# Substitutions in a minibinder against Sulfitobacter flagellar FliJ

Target, the flagellar FliJ protein of Sulfitobacter: MSNLNELRELEAITKAKYDQQQQSFRRIQSEENRLRAELRKLDEMLLSSNNTDVRIGEMRAIGADVIWQGWVGRSKTELNLKLAQVLAIKEQQLQQVRQAFGKLQVAQQLITETNDDQRKKKGQSRLELAMDTALHRVKSD

Starting minibinder: MLSRRIRRAFQRQDRVMRRLSRRRNRAIAGALSLVQRVPSLSDEEFDREIERIKKDLPPDLIAPLRELYRSVKSS

In silico complex, binder last:
Amino acid sequence: MSNLNELRELEAITKAKYDQQQQSFRRIQSEENRLRAELRKLDEMLLSSNNTDVRIGEMRAIGADVIWQGWVGRSKTELNLKLAQVLAIKEQQLQQVRQAFGKLQVAQQLITETNDDQRKKKGQSRLELAMDTALHRVKSD
Amino acid sequence: MLSRRIRRAFQRQDRVMRRLSRRRNRAIAGALSLVQRVPSLSDEEFDREIERIKKDLPPDLIAPLRELYRSVKSS
């Protein structure tokens, strides 16, 4: 009984840690999604600017297209750097989630083994009682 | 005792997880190092680094690394 109570407390602690790690993983996944959305926005801006019109020609005449392309290039570089870093952190967080889940599974397995052991002891005590009763009946006298 | 049994079970789980993760952890560290070195790498050096680590990386990390390299090298 007290062993099982300790194991259920361990299960609750490991479950809480697992939930905490899952929350951290969801936060980094949200940052990944934000960065991908910003990169898609820059790509859409580049596709729009590649269409020929009079404004594009005027930008080239005064060098503004070079300044704008420089800004877009620096912005993409910054976002891709952040994305690579976020994806590496995401993988580290996923490994932490797996580790926390493994510890939760260990706690659950120990509970199962303890329940099985208690059932075996209860069955053994009942068998011993049944054997004692049968031995009493077998005694001649 | 129960606390020794718990401690041994967790230590065993930790050893298993470390063993399974060793190559991937090394590849992730290589990827983070590569991110910092991109400005100084040639195309051949970058391709060699990517080939060295890619089989142990999550597949979704490879494309952003290639995009970062391309962004830095287009001036």

All structures here are models, and the effects on binding are estimates that no experiment has tested.

## Leu2Phe + Gln13Tyr + Val35Ile + Asp47Glu

The predicted interaction made by this design gains strength over the starting binder, the initial template. Near the binder's N-terminus, Leu2 touches target Asn3, Glu6 and Leu7, whereas the larger Phe2 covers target Glu6, Glu9, Leu10 and Ile13. In binder helix 1, Tyr13 keeps glutamine's contact with target Gly102 and adds Gln99 and Lys103, while Ile35 trades valine's contact with target Leu81 for Ala84 and Gln85. Position 47, in helix 2, stays off the interface.

Binder Ser3 gains a backbone hydrogen bond to target Glu6, although binder Arg5 loses its salt bridge to target Glu113. Broader nonpolar packing plausibly explains the gain, but no substitution can be credited alone. All four carry forward as the new template.

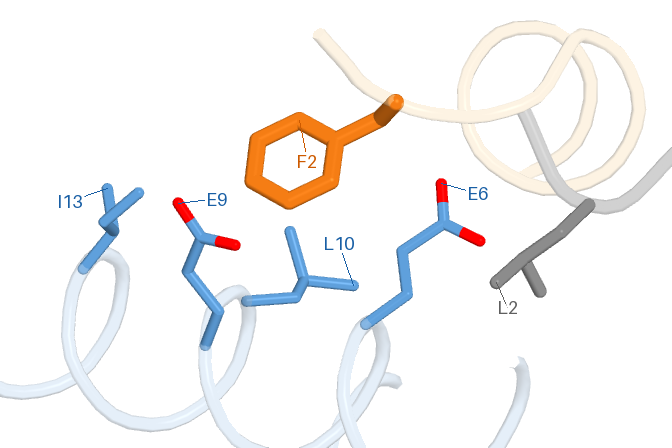
Leu2Phe beside target Glu6, Glu9, Leu10 and Ile13, with the old binder overlaid on the new pose (old side chain gray, new orange, target residues blue). Here and below, any dashes link polar atoms that lie close in one sampled model; only those that persist from model to model count as bonds in the text.

## Phe2Ile + Ile6Ser + Asn25Ala + Leu68Met

For this design, the predicted strength of binding shrinks sharply, and no reliable complex emerges. In the template, binder Phe2 and Ile6 both cover target Leu10, so a smaller Ile2 and a polar Ser6 probably expose that patch. Replacing binder Leu68, which meets target Asn80 and Leu81, may add to the cost.

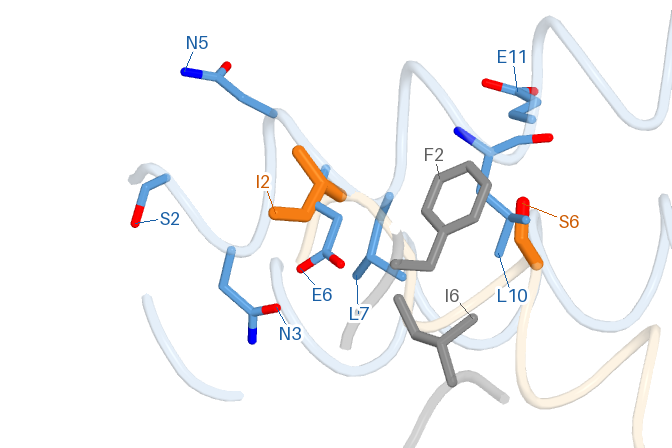
Phe2Ile + Ile6Ser overlaid on the template's pose, near target Glu6, Leu7 and Leu10.

## Met17Ile + Pro58Glu

With this pair, predicted binding goes down steeply. Binder Ile17 rests against target Gln99, which methionine only grazes. In the binder's loop, however, Pro58 lies against target Glu91, and Glu58 puts a like charge there. Repulsion may outweigh its new backbone hydrogen bond to that residue.

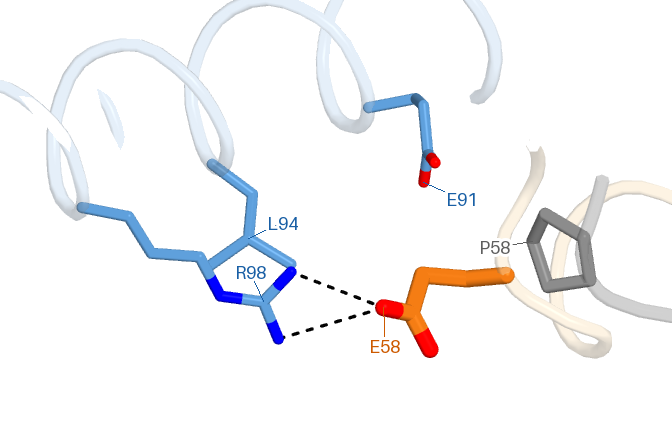
Pro58Glu beside target Glu91, Leu94 and Arg98.

## Leu57Phe + Asp60Met + Leu68Ile + Ser71Ala

Under these substitutions, interaction with the target is expected to be strongly disfavored. The binder cannot be placed with confidence, leaving only the old contacts as a guide. Its positions 57 and 60 are peripheral, but in helix 3, Ala71 lacks the hydroxyl with which serine can bond to target Asn80. Beta-branched Ile68 may also fit target Asn80 and Leu81 less well than leucine.

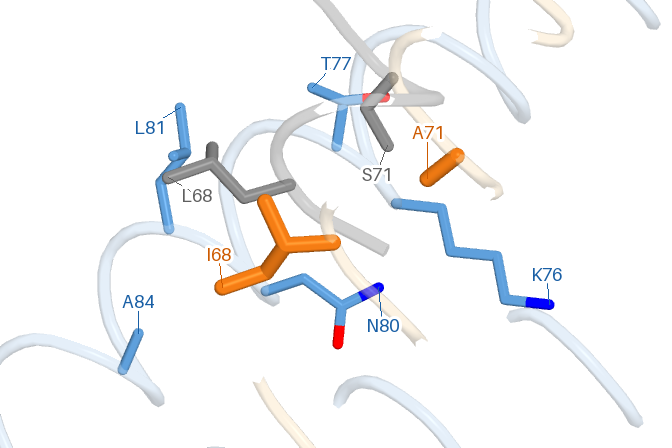
Leu68Ile + Ser71Ala near target Thr77, Asn80 and Leu81.

## Phe2Met + Arg5Tyr + Asp14Glu + Glu67Ser

Carrying these substitutions, the binder is predicted to bind far worse than the template. Its Met2 holds none of phenylalanine's contacts, and nearby Ser3 and Ile6 lose their links to target Glu6 and Leu10, respectively. Binder Glu14 keeps aspartate's salt bridge to target Lys103 but drops the hydrogen bond to Gln99. A new contact between binder Tyr5 and target Leu110 apparently cannot compensate.

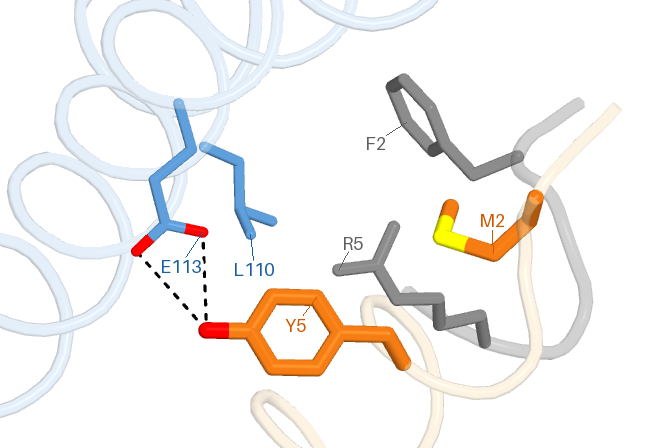
Phe2Met + Arg5Tyr with target Leu110 and Glu113, the old binder overlaid on the new pose.

## Phe2Trp + Gln36Leu + Leu65Phe + Ser71Ala

The binder bearing this set is expected to stick far worse than the template, and its placement is uncertain. Its Trp2 may be too bulky for the surface around target Leu10 and Ile13, while Ala71 again gives up the bond to target Asn80. Binder positions 36 and 65 have little contact to lose.

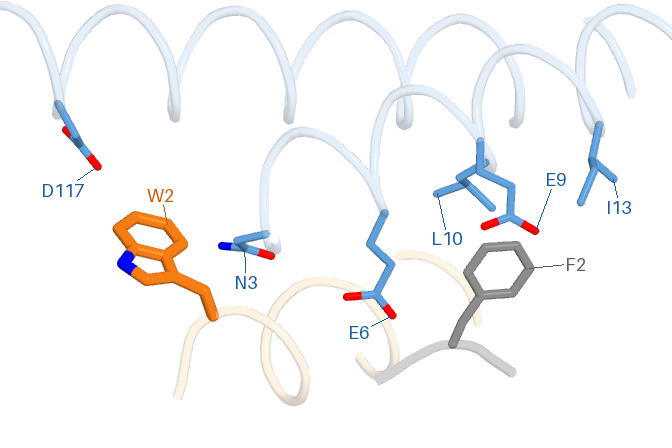
Phe2Trp overlaid on the template's pose, near target Glu6, Leu10 and Ile13.

## Phe2Tyr + Arg5Ala + Asp14Asn + Ile28Arg

This design's modeled interaction loses much of the template's strength, with no dependable pose. Neutral Asn14 on the binder cannot form aspartate's salt bridge with target Lys103. Binder Tyr2 and Arg28 also bring polar groups to packing sites, the latter where isoleucine lies against target Glu91 and Gln92.

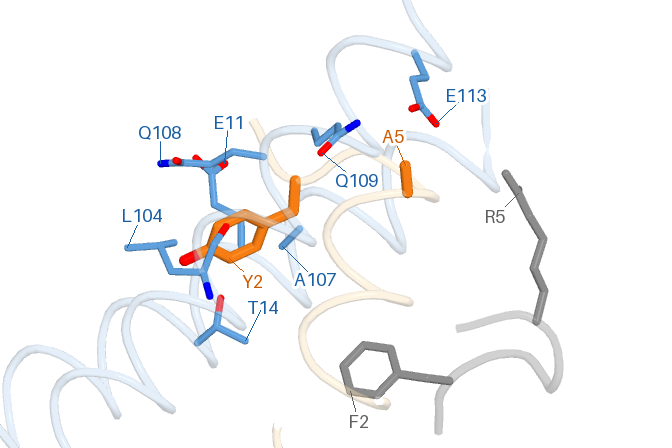
Phe2Tyr + Arg5Ala overlaid on the template's pose, with target residues including Glu11, Thr14 and Glu113.

## Phe2Trp + Arg24Leu + Ile28Asn + Leu68Phe

For this combination, computed binding strength shrinks greatly, and the complex is unresolved. Binder Leu24 cannot replace arginine's salt bridge to target Glu91, and Asn28 offers that same residue less nonpolar surface than isoleucine. Bulkier side chains at binder positions 2 and 68 may also crowd their sites.

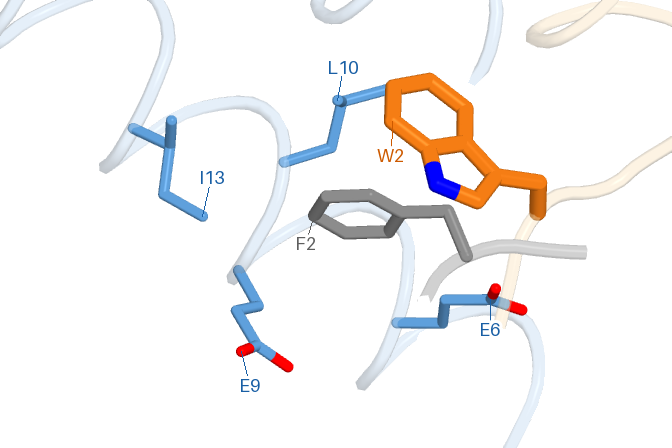
Phe2Trp overlaid on the template's pose, beside target Glu6, Glu9, Leu10 and Ile13.

## Arg24Asn + Ile35Val

With these two substitutions, predicted binding goes down. Binder Asn24 hydrogen-bonds to target Gln95 and removes a like charge near target Arg98, but forfeits the Glu91 salt bridge. Binder Val35, a carbon short of isoleucine, only brushes target Leu81 and Ala84 instead of sitting against Ala84 and Gln85. Binder Leu68 and Ser71 also release target Asn80. Either substitution could be responsible.

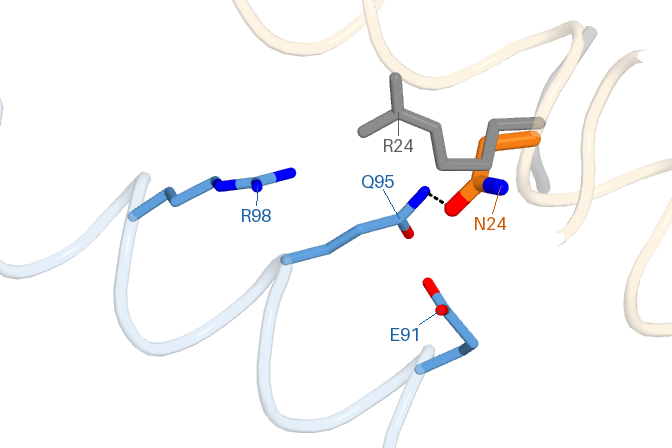
Arg24Asn beside target Glu91, Gln95 and Arg98.

## Arg5Phe + Leu61Ala

Under this pair, interaction is predicted to be heavily disfavored, and no convincing pose appears. Binder Arg5 has no stable contact in the template, whereas Leu61, in helix 3, sits on target Leu87 and Ala88. Trimming it to alanine probably leaves a hydrophobic gap, although Phe5 may contribute.

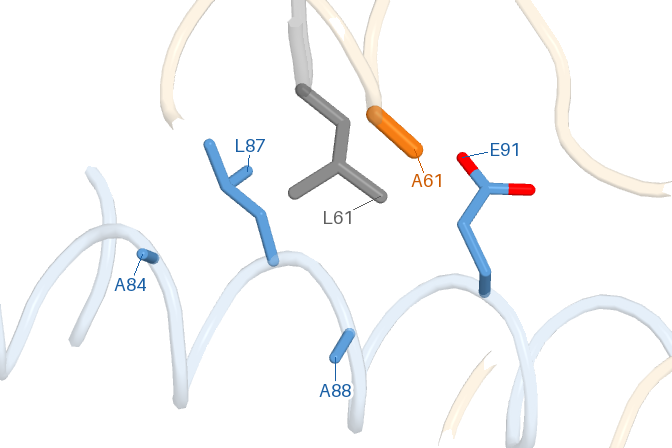
Leu61Ala near target Ala84, Leu87, Ala88 and Glu91.

## Ile28Arg + Ile35His + Asp60Phe + Val72Asn

Carrying this set, the binder is expected to bind much worse than the template, with no clear docking position. Its Ile28 and Ile35 normally lie along the target helix between Ala84 and Gln92, and polar replacements likely spoil that fit. Binder Asp60 and Val72 make only glancing contacts in the template.

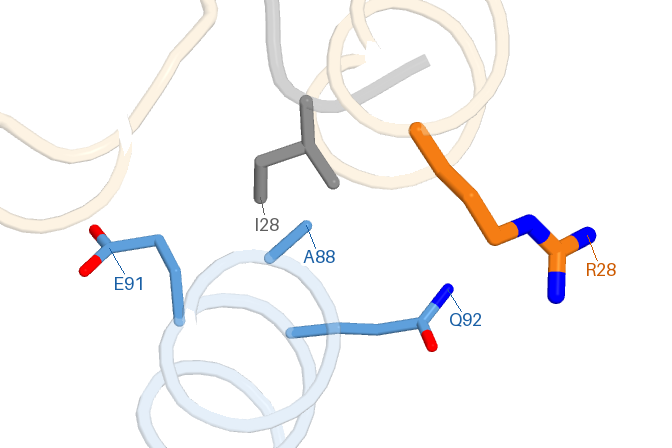
Ile28Arg overlaid on the template's pose, near target Ala88, Glu91 and Gln92.

## Ser3Asn + Ile35Trp

The binder bearing this pair is predicted to stick much worse than the template, and its pose is unreliable. Its Ser3 makes a backbone hydrogen bond with target Glu6, which asparagine could in principle retain. The likelier problem is tryptophan's bulk where binder Ile35 fits against target Ala84 and Gln85.

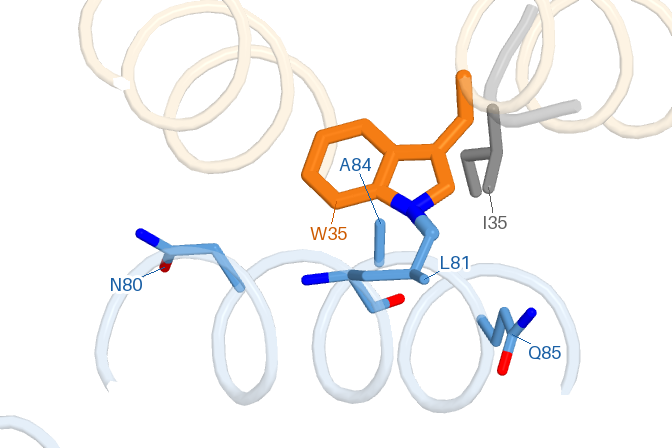
Ile35Trp near target Leu81, Ala84 and Gln85.

## Asp14Ile + Arg24Phe + Ile35Phe + Glu67Pro

The computed interaction of this design loses a great deal of strength against the template, and no trustworthy complex forms. Nonpolar residues at binder positions 14 and 24 cannot form salt bridges with target Lys103 and Glu91. Binder Phe35 may crowd target Ala84, and Pro67 may distort helix 3.

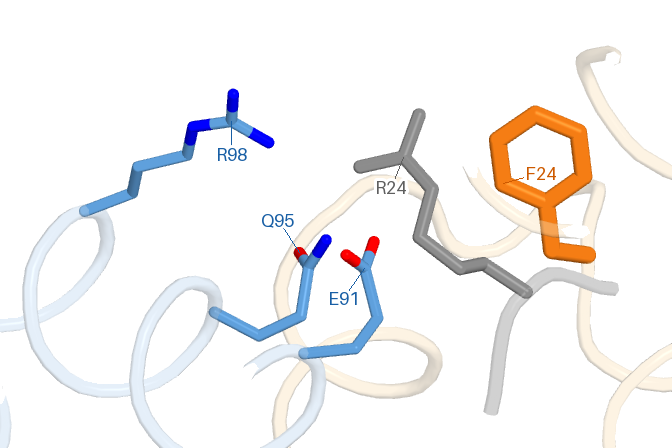
Arg24Phe overlaid on the template's pose, beside target Glu91, Gln95 and Arg98.

## Asp14Asn + Leu61Phe

For this pair, the expected strength of binding falls sharply, leaving the pose in doubt. Binder Asn14 keeps aspartate's shape but lacks the charge that complements target Lys103. Binder Phe61 stays hydrophobic, yet its rigid ring may not fit leucine's place on target Leu87 and Ala88.

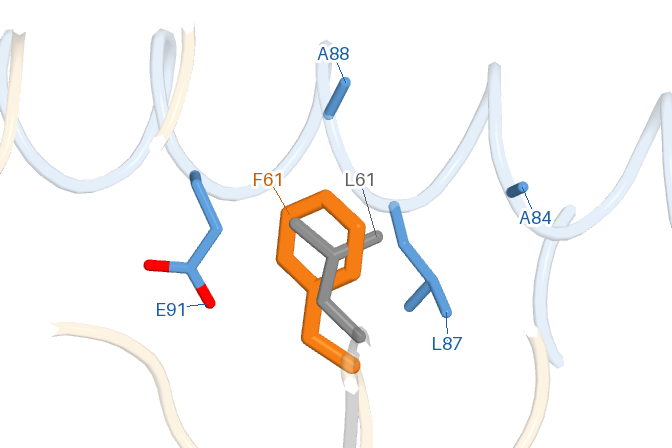
Leu61Phe near target Ala84, Leu87, Ala88 and Glu91.

## Phe10Tyr + Asn25Gln + Leu68Asn + Ser71Tyr

With this set, predicted binding goes far down, and the binder finds no well-defined placement. Its Phe10 nestles among target Leu10, Thr14, Lys103 and Val106, where an added hydroxyl may be costly to bury. Binder Asn68 sacrifices leucine's nonpolar surface, and Tyr71 may be too large beside target Thr77 and Asn80.

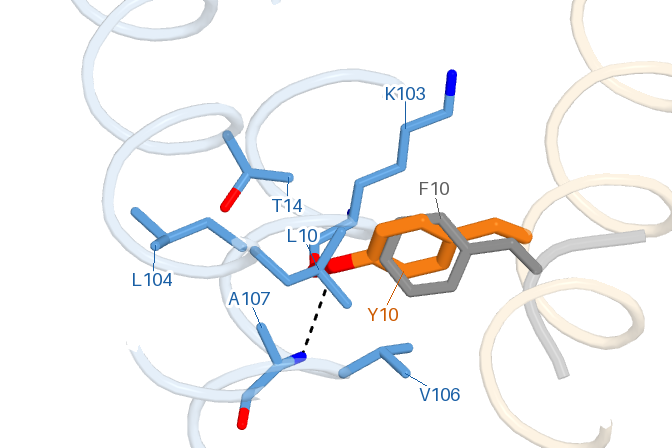
Phe10Tyr among target Leu10, Thr14, Lys103 and Val106.

## Pro64Ala + Glu67Tyr

Under these substitutions, interaction with the target is predicted to be favored. Binder Pro64 touches target Leu83 and Leu87, whereas Ala64 meets target Ala84, and binder Asp60 gains a salt bridge to target Arg36. Alanine suits a helix better than proline and may let helix 3 seat more comfortably. Binder Tyr67, like glutamate, only skims target Asn80, so its contacts explain no gain. Both substitutions carry forward into the new template.

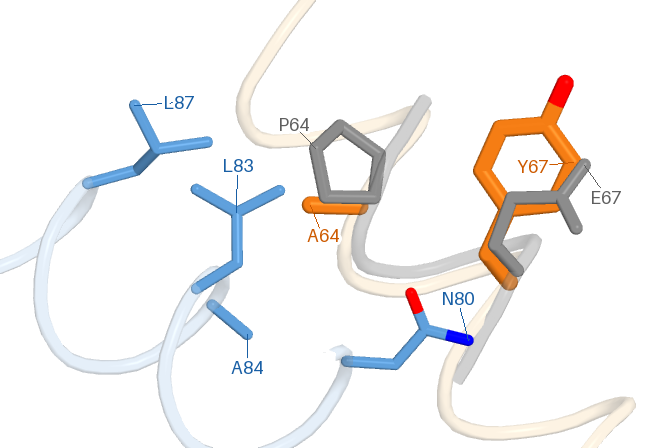
Pro64Ala + Glu67Tyr near target Asn80, Leu83, Ala84 and Leu87.

## Arg24Tyr + Leu32Tyr

Carrying this pair, the binder is predicted to bind about like the template. Its Tyr24 still touches target Gln95 but loses the Glu91 salt bridge, along with the like charge near Arg98. Binder Tyr32 keeps leucine's contact with target Ala88, adds Ile89 and hydrogen-bonds to Gln92, while binder Asp14 loses its bond to target Gln99. Gains and losses may cancel, and neither substitution is kept.

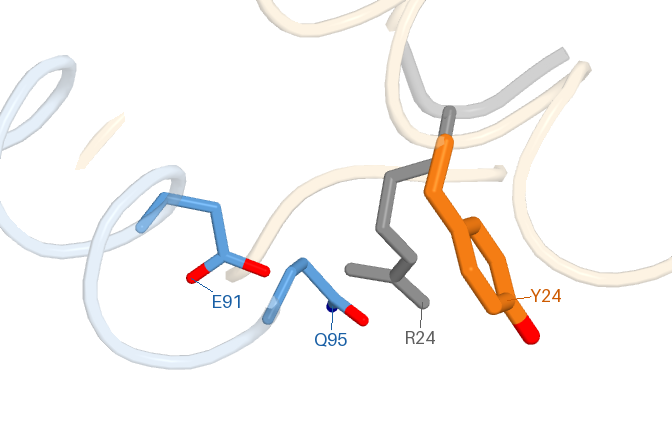
Arg24Tyr beside target Glu91 and Gln95.

## Leu2Phe + Gln13Tyr + Val35Ile + Asp47Glu + Pro64Ala + Glu67Tyr

The best design overall carries these substitutions and is predicted to bind far better than the starting binder.

Final sequence: MFSRRIRRAFQRYDRVMRRLSRRRNRAIAGALSLIQRVPSLSDEEFEREIERIKKDLPPDLIAALRYLYRSVKSS

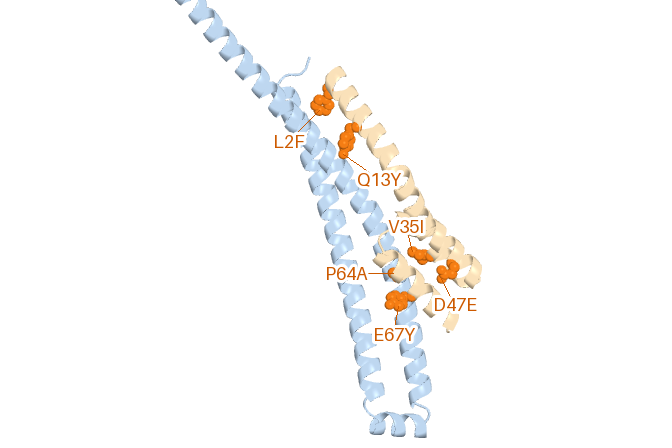
The final complex, with the target pale blue, the binder pale orange and side chains that differ from the start as orange spheres.

The predictions favor closely fitted nonpolar side chains along FliJ's helices, though every preference is inferred from combined substitutions. Binder Phe2, Ile6 and Phe10 cover the patch around target Leu10, and binder Tyr13 lies over target Gly102. Binder Ile28, Leu32, Ile35, Leu61, Ala64 and Leu68 follow the target from Asn80 to Gln92. The favored polar pairings are binder Asp14 with target Lys103, binder Asp60 with target Arg36, and binder Ser71 with target Asn80. Binder Arg24 pairs with target Glu91, although tyrosines at 24 and 32 together are tolerated.

On the binder, the predictions argue against replacing Phe2, removing the charge at 14, or placing an acid at 58 beside target Glu91. They also disfavor polar residues at 6 and 28, and changes in size or shape at Ile35, Leu61 and Leu68.